# Designing a minibinder against a HAD family hydrolase

How can one small protein suit a surface that mixes charged side chains, exposed hydrophobic groups and bare backbone? Each polar group it covers gives up water and needs a partner in return. That is the problem posed by this site on a HAD family hydrolase from Faecalibaculum. All structures and binding effects here are computed, and none has been tested by experiment.

Target sequence: MNFCFDCDDTLYDMRSPFDQARAEVLPGLQADPEAFYTQTRAFSEEIFDQVQDGTLTVDQSGVLRIRKACEWWGQPVTLAQAEAFQAAYRRAQTEIRMAPELEEWLADTRSGLWILSNGPDVHQRRKFSALKTDRFFPESHTFTSGQIGFAKPDPRAFQAVTADPSDFWYIGDNYHNDMEGAKALGWHTIHFDRRHQGSGPAADYIAHDESELTALLRQLEGEYNV

Starting 82-residue binder: GGGSNYFDDDIDDMWEKFEKAANKFRKFLDKGDGSDEDREEQLEKFEKKYKKLKKFFKFKDFDVPEDAEDYYEKVVKYYKEK

A model of the two together, with the target as the first chain:
Amino acid sequence: MNFCFDCDDTLYDMRSPFDQARAEVLPGLQADPEAFYTQTRAFSEEIFDQVQDGTLTVDQSGVLRIRKACEWWGQPVTLAQAEAFQAAYRRAQTEIRMAPELEEWLADTRSGLWILSNGPDVHQRRKFSALKTDRFFPESHTFTSGQIGFAKPDPRAFQAVTADPSDFWYIGDNYHNDMEGAKALGWHTIHFDRRHQGSGPAADYIAHDESELTALLRQLEGEYNV
Amino acid sequence: GGGSNYFDDDIDDMWEKFEKAANKFRKFLDKGDGSDEDREEQLEKFEKKYKKLKKFFKFKDFDVPEDAEDYYEKVVKYYKEK
């Protein structure tokens, strides 16, 4: 058996460093964590052209989106608070970790372990370094769309991993890129729907957290090896 | 900030937009029925996305431009082959 993982929102929770910064800097903020995160990302989209054209620095844009999100939530913050939030967020992003349940399964499995992640190669491999993926994933089994030149759901992204997916399982959070992309090539698919976005027929299995995912992975290994 | 701080969700978002544009352009080429003018227009749209990406990474002082250049060249090669 071979299990191939996405990185973002699969090997770690992308919201986790954001929630950590919020708890450190804005502990009194009254907003649903997912809604606050989503709204902050929406403001990032709104101001993105100003970053792209150089009107705002990256640091200025990070500060601005937090001020906009807190104001939109009726709980405005000072410039100093928004700066502190952005600084705490950047620190927390360098300290991303896998859930203990996932680390335990990765340490115990005898299955082939692979990564296929959309993103720039240098940027994604810094995430791999922070997650210490080399404890479990051989470097030759790790792939990025930046290195390949094709991004999921393009079939050539998956084909860089294997020409024969008959004993390969793809595990990812994005239904279109990951589930539909892999299924179209005959991969087995596990939708890690961490954010409850919904799933569909391209997902052979569904899990919502690392406890459910690792229980499923152990079940599949037990059935395959019989 | 600088060249040592690469964990930035604006980088993730910009790269995702670039990859979506590349996938959309390849899908257009796969259909195969565009005029030479239509094909050149779509290449120009993709080239504009690539120029925006390059400018963004220069602004971030980030070593992604080599990956972006390699990615862009693979897409242009695909265009020339179609």

Each design makes one or two swaps in the binder and is compared with the running best, initially the starting sequence.

## Helix faces and the target's loops

The first design combines L53->F and Y71->G. Binder L53 has no steady partner, while Y71, on helix 3, lies against target S145, G149 and F150 and hydrogen-bonds to the A151 backbone. The pair is expected to reduce affinity greatly. F53 only grazes target Q52, and G71 holds no lasting contact. Losing the tyrosine is a likely cause, though the swaps are not tested separately.

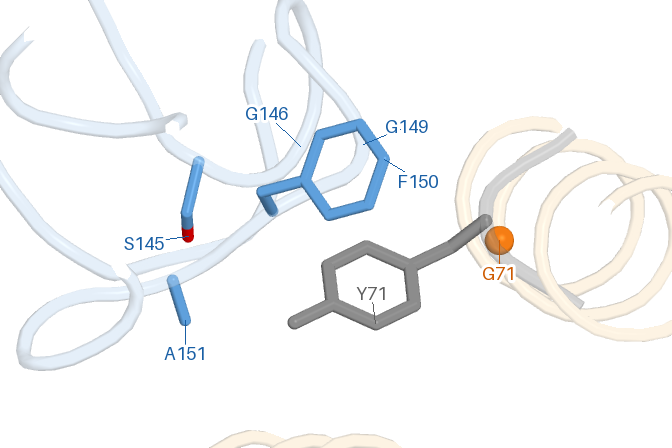
Y71->G near target S145, G149, F150 and A151, with the old side chain gray, the new residue orange and target residues blue. In every panel, a dashed line is a polar contact in that particular model; the text goes by what most predictions agree on, which may be fewer bonds.

E19->K reverses a charge on helix 1, where the glutamate hydrogen-bonds to target S145 and rests against A151. A large reduction in affinity is expected. The binder can no longer be placed reliably, so its new contacts are unknown. Plausibly, the site needs a hydrogen-bond acceptor, which lysine's side chain lacks.

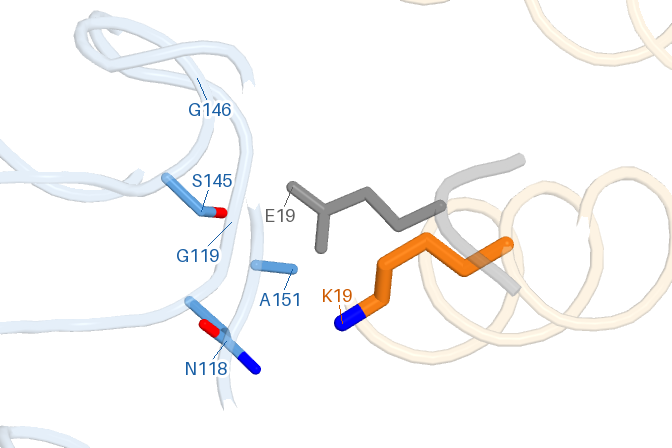
E19->K beside target S145 and A151.

D9->S and I11->R come together on helix 1. Binder D9 forms a salt bridge with target R65, hydrogen-bonds to Y89 and touches R41; binder I11 leans on target H123. This design is expected to reduce affinity. Serine keeps only glancing contacts, while arginine hydrogen-bonds to H123 but approaches the target's positive R126. The lost bridge, the added repulsion or both could be responsible.

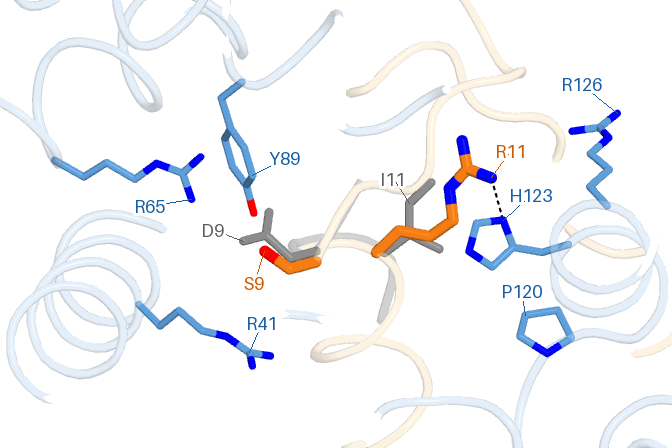
D9->S and I11->R among target R41, R65, Y89, H123 and R126.

W15->F shrinks a helix 1 ring that covers target G119, P120 and G146. Affinity is expected to fall. Phenylalanine keeps G119 and P120 but misses G146, suggesting that here the smaller ring covers this backbone-rich surface less well.

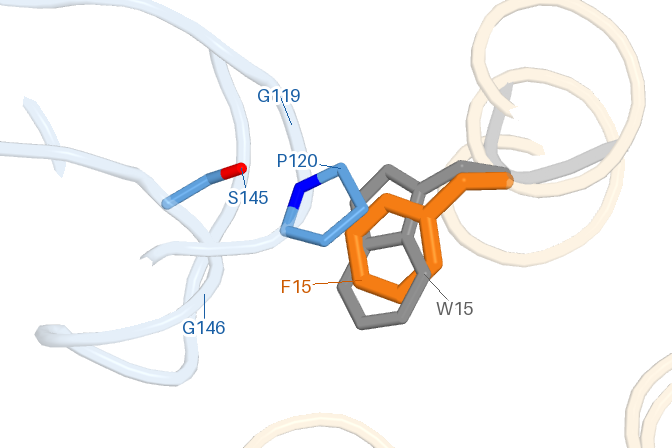
W15->F against target G119, P120 and G146.

## Contacts along the target's helices

The next design pairs G1->Y with D13->A. Binder G1 has no stable contact; D13, on helix 1, forms a salt bridge with target R41 but lies near the negative E45. Expected affinity is about unchanged. Y1 finds no partner, and A13 meets target F48. Losing an attraction and a repulsion together may balance out.

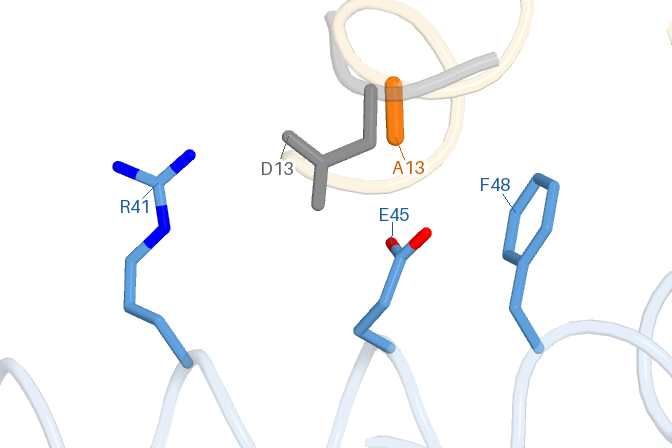
D13->A near target R41, E45 and F48.

F59->Q replaces a helix 2 ring resting on target G54, L56 and T57. Affinity is expected to hold steady. Glutamine instead hydrogen-bonds to the backbone of target Q52, perhaps compensating for the lost packing.

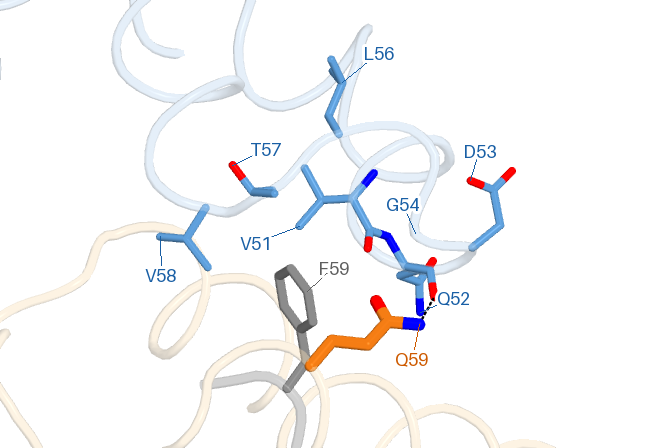
F59->Q beside target Q52, G54, L56 and T57.

In the binder's opening loop, F7->H alters a residue touching target Q93, T94, R126, K127 and A130. Little change in affinity is expected. Histidine merely brushes target R90 and Q93, so the phenylalanine's broad contact may be worth less than it looks.

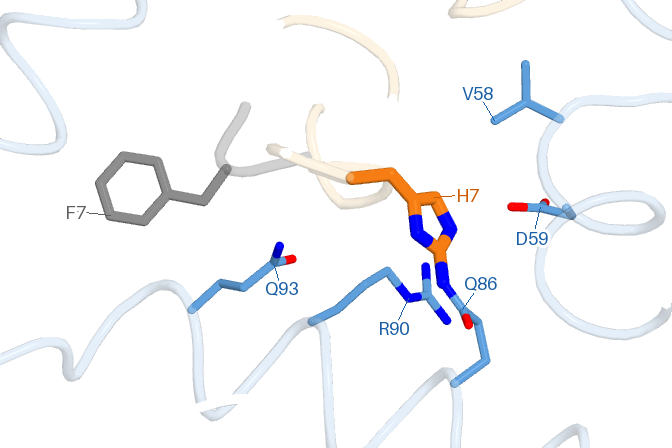
F7->H near target R90 and Q93, with the old binder overlaid on the new pose.

W15->F returns, now with D13->H. The original tryptophan covers target G119, P120 and G146, and the aspartate sits by target R41 and E45. Together the swaps are expected to leave affinity much the same. H13 hydrogen-bonds to target E45 and touches F48, and F15 now reaches G146. Since W15->F alone is unfavorable, histidine seems to offset its cost.

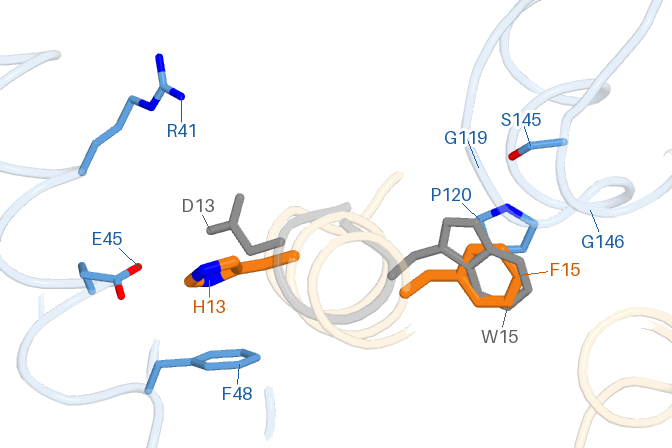
D13->H and W15->F with target R41, E45, F48, G119, P120 and G146.

D12->N neutralizes a helix 1 residue that hydrogen-bonds to target H123 and pairs with K127, close to the target's own D8. No appreciable shift in affinity is expected. Asparagine keeps the hydrogen bond while shedding both salt bridge and repulsion, which may cancel.

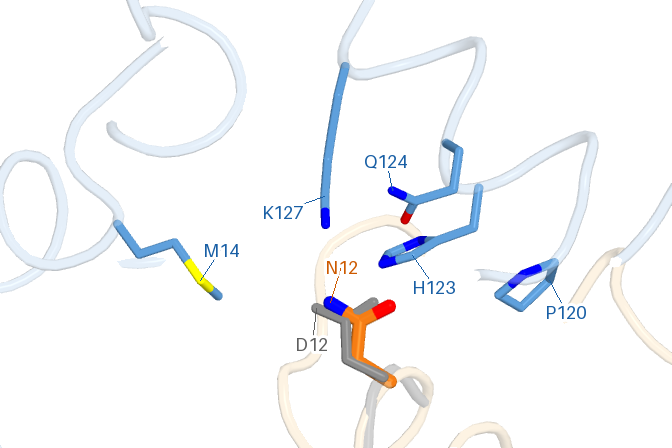
D12->N beside target H123 and K127.

On helix 2, K52->S shortens a side chain that only skims target Q52. Expected affinity stays level. Serine skims the same residue, consistent with a peripheral position.

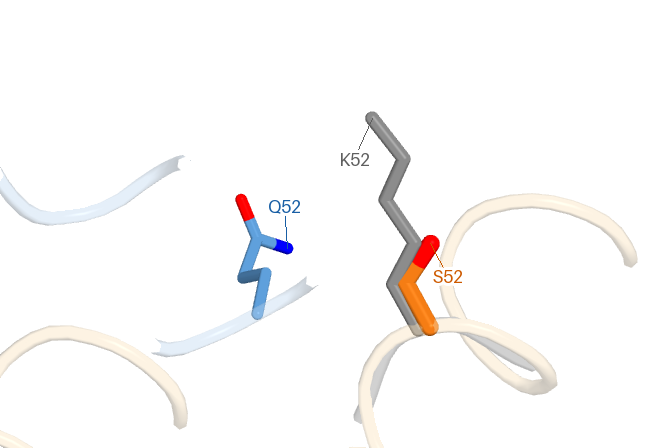
K52->S opposite target Q52.

Further along helix 2, K60->N replaces a lysine lying against target V58. The swap is expected to enhance affinity, and this design becomes the running best. Asparagine touches target T57 and V58 and hydrogen-bonds to the V58 backbone. Its short amide probably suits exposed backbone better than a long, flexible lysine does. Binder D10 and D13 also gain packing contacts.

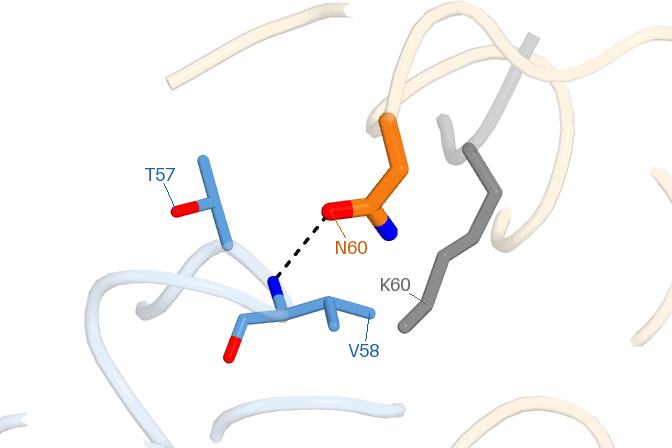
K60->N beside target T57 and V58.

## The binder's loops and the interface rim

With N60 carried forward, the next design adds F7->P and Y78->E. Binder F7 now contacts target H123, R126, K127, A130 and Q93, with a backbone hydrogen bond to the last; Y78, on helix 3, grazes target R156. Enhanced affinity is expected, and both swaps join the running best. P7 touches only Q93, E78 lightly meets target F150 and R156, and binder K74 gains contact with F150. These contacts do not clearly explain the gain. Proline may stiffen the loop, or glutamate may suit the positive R156, but neither can be credited alone.

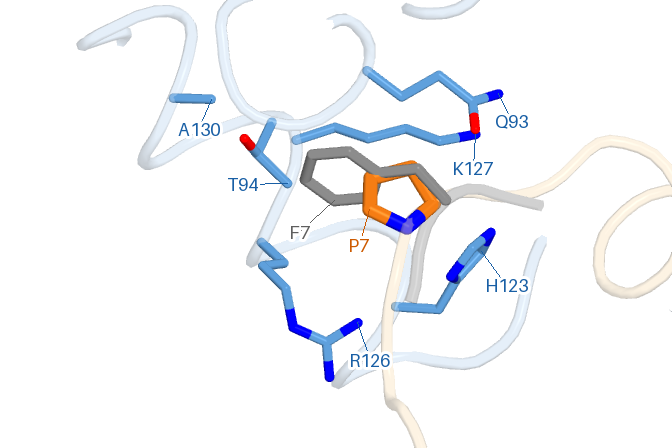
F7->P with target Q93, H123, R126, K127 and A130.

F62->W enlarges a binder loop residue that sits against target V58. Affinity is expected to stay similar. Tryptophan has the same lone partner, so its extra surface apparently adds little.

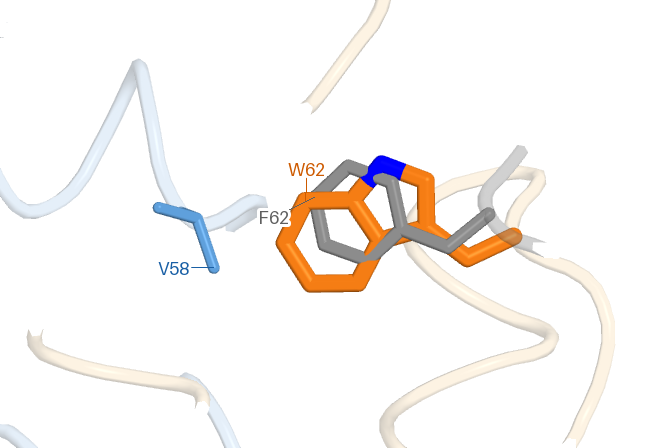
F62->W beside target V58.

D8->N and K17->Y are tried together. Binder D8 brushes target V58, Q86, R90, Q93 and H123, while K17, on helix 1, lies against target F48 and Q52. The expected effect on affinity is negligible. The N8 backbone hydrogen-bonds to H123, and Y17 retains only Q52, so a gain may be offsetting a loss.

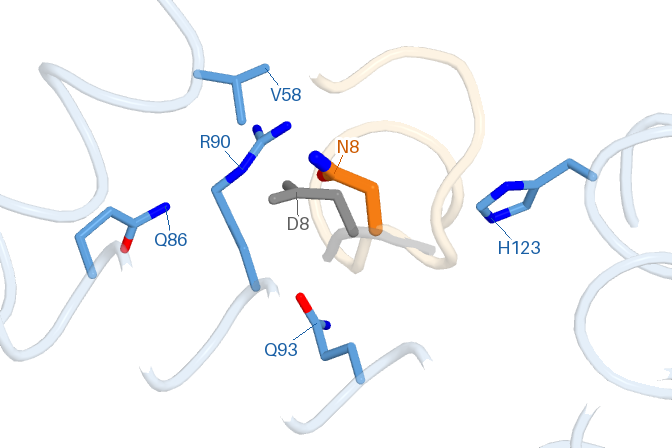
Binder D8->N among target V58, Q86, R90, Q93 and H123.

D8->N is then made alone, replacing the same loosely engaged aspartate. Again, affinity is expected to be about unchanged. N8 contacts target Q93, H123 and K127, and its backbone hydrogen-bonds to Q93, while binder Y6 loses target R90. This suggests that neither swap in the previous pair matters much.

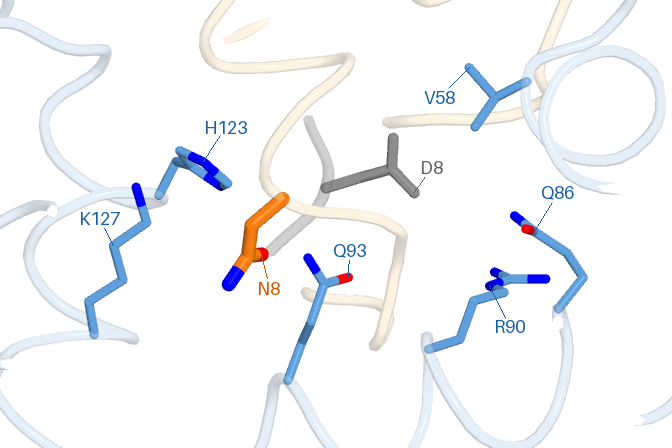
Binder D8->N near target R90, Q93, H123 and K127.

R26->K preserves a charge on helix 1, where arginine hydrogen-bonds to the backbone of target G149 and rests on F150, near R156. This is expected to reduce affinity. Lysine keeps the hydrogen bond and the like-charge neighbor but loses F150, as does binder K74. Arginine's flat guanidinium group probably suits the aromatic ring better.

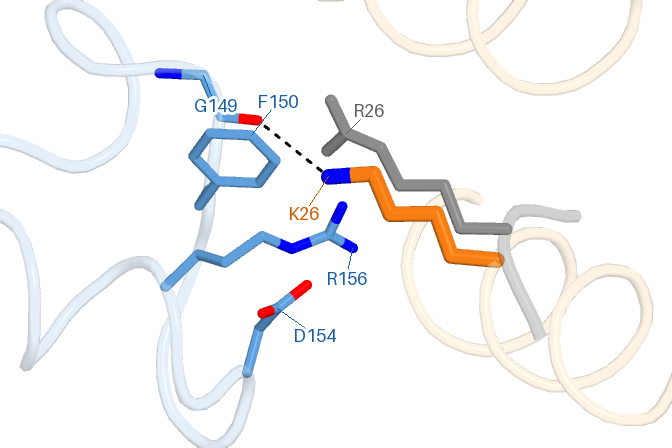
R26->K beside target G149, F150 and R156.

## The whole interface

The best design overall carries F7->P, K60->N and Y78->E, and is expected to enhance affinity greatly over the start.

Final sequence: GGGSNYPDDDIDDMWEKFEKAANKFRKFLDKGDGSDEDREEQLEKFEKKYKKLKKFFKFNDFDVPEDAEDYYEKVVKEYKEK

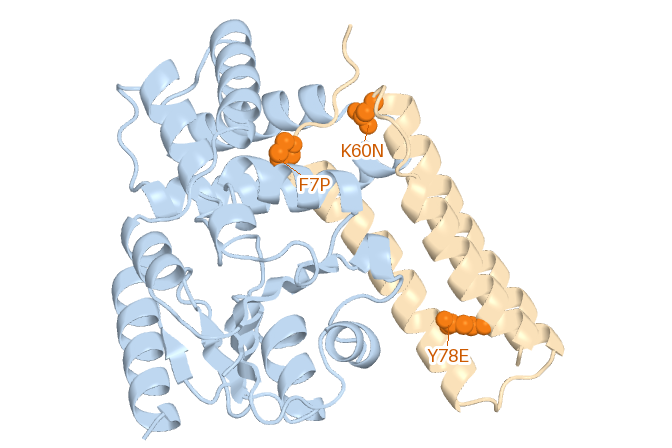
The final complex, with the target pale blue, the binder pale orange and the side chains changed from the start as orange spheres.

The predictions favor a binder that engages the target's S145 to A151 stretch with glutamate at binder position 19, arginine at 26 and probably tyrosine at 71. They also favor tryptophan at 15 over target G119 and P120, and a short amide at 60 for the backbone of target V58. Aspartate at 9 with a nonpolar residue at 11 is supported only as a pair, as is proline at 7 with glutamate at 78.

Binder positions 8, 12, 13, 17, 52, 59 and 62 appear more tolerant. The changes to avoid, by these predictions, are lysine at 19 or 26, an uncompensated smaller ring at 15, and combinations that remove the ring at 71 or bring more positive charge toward the target's arginines near binder positions 9 and 11.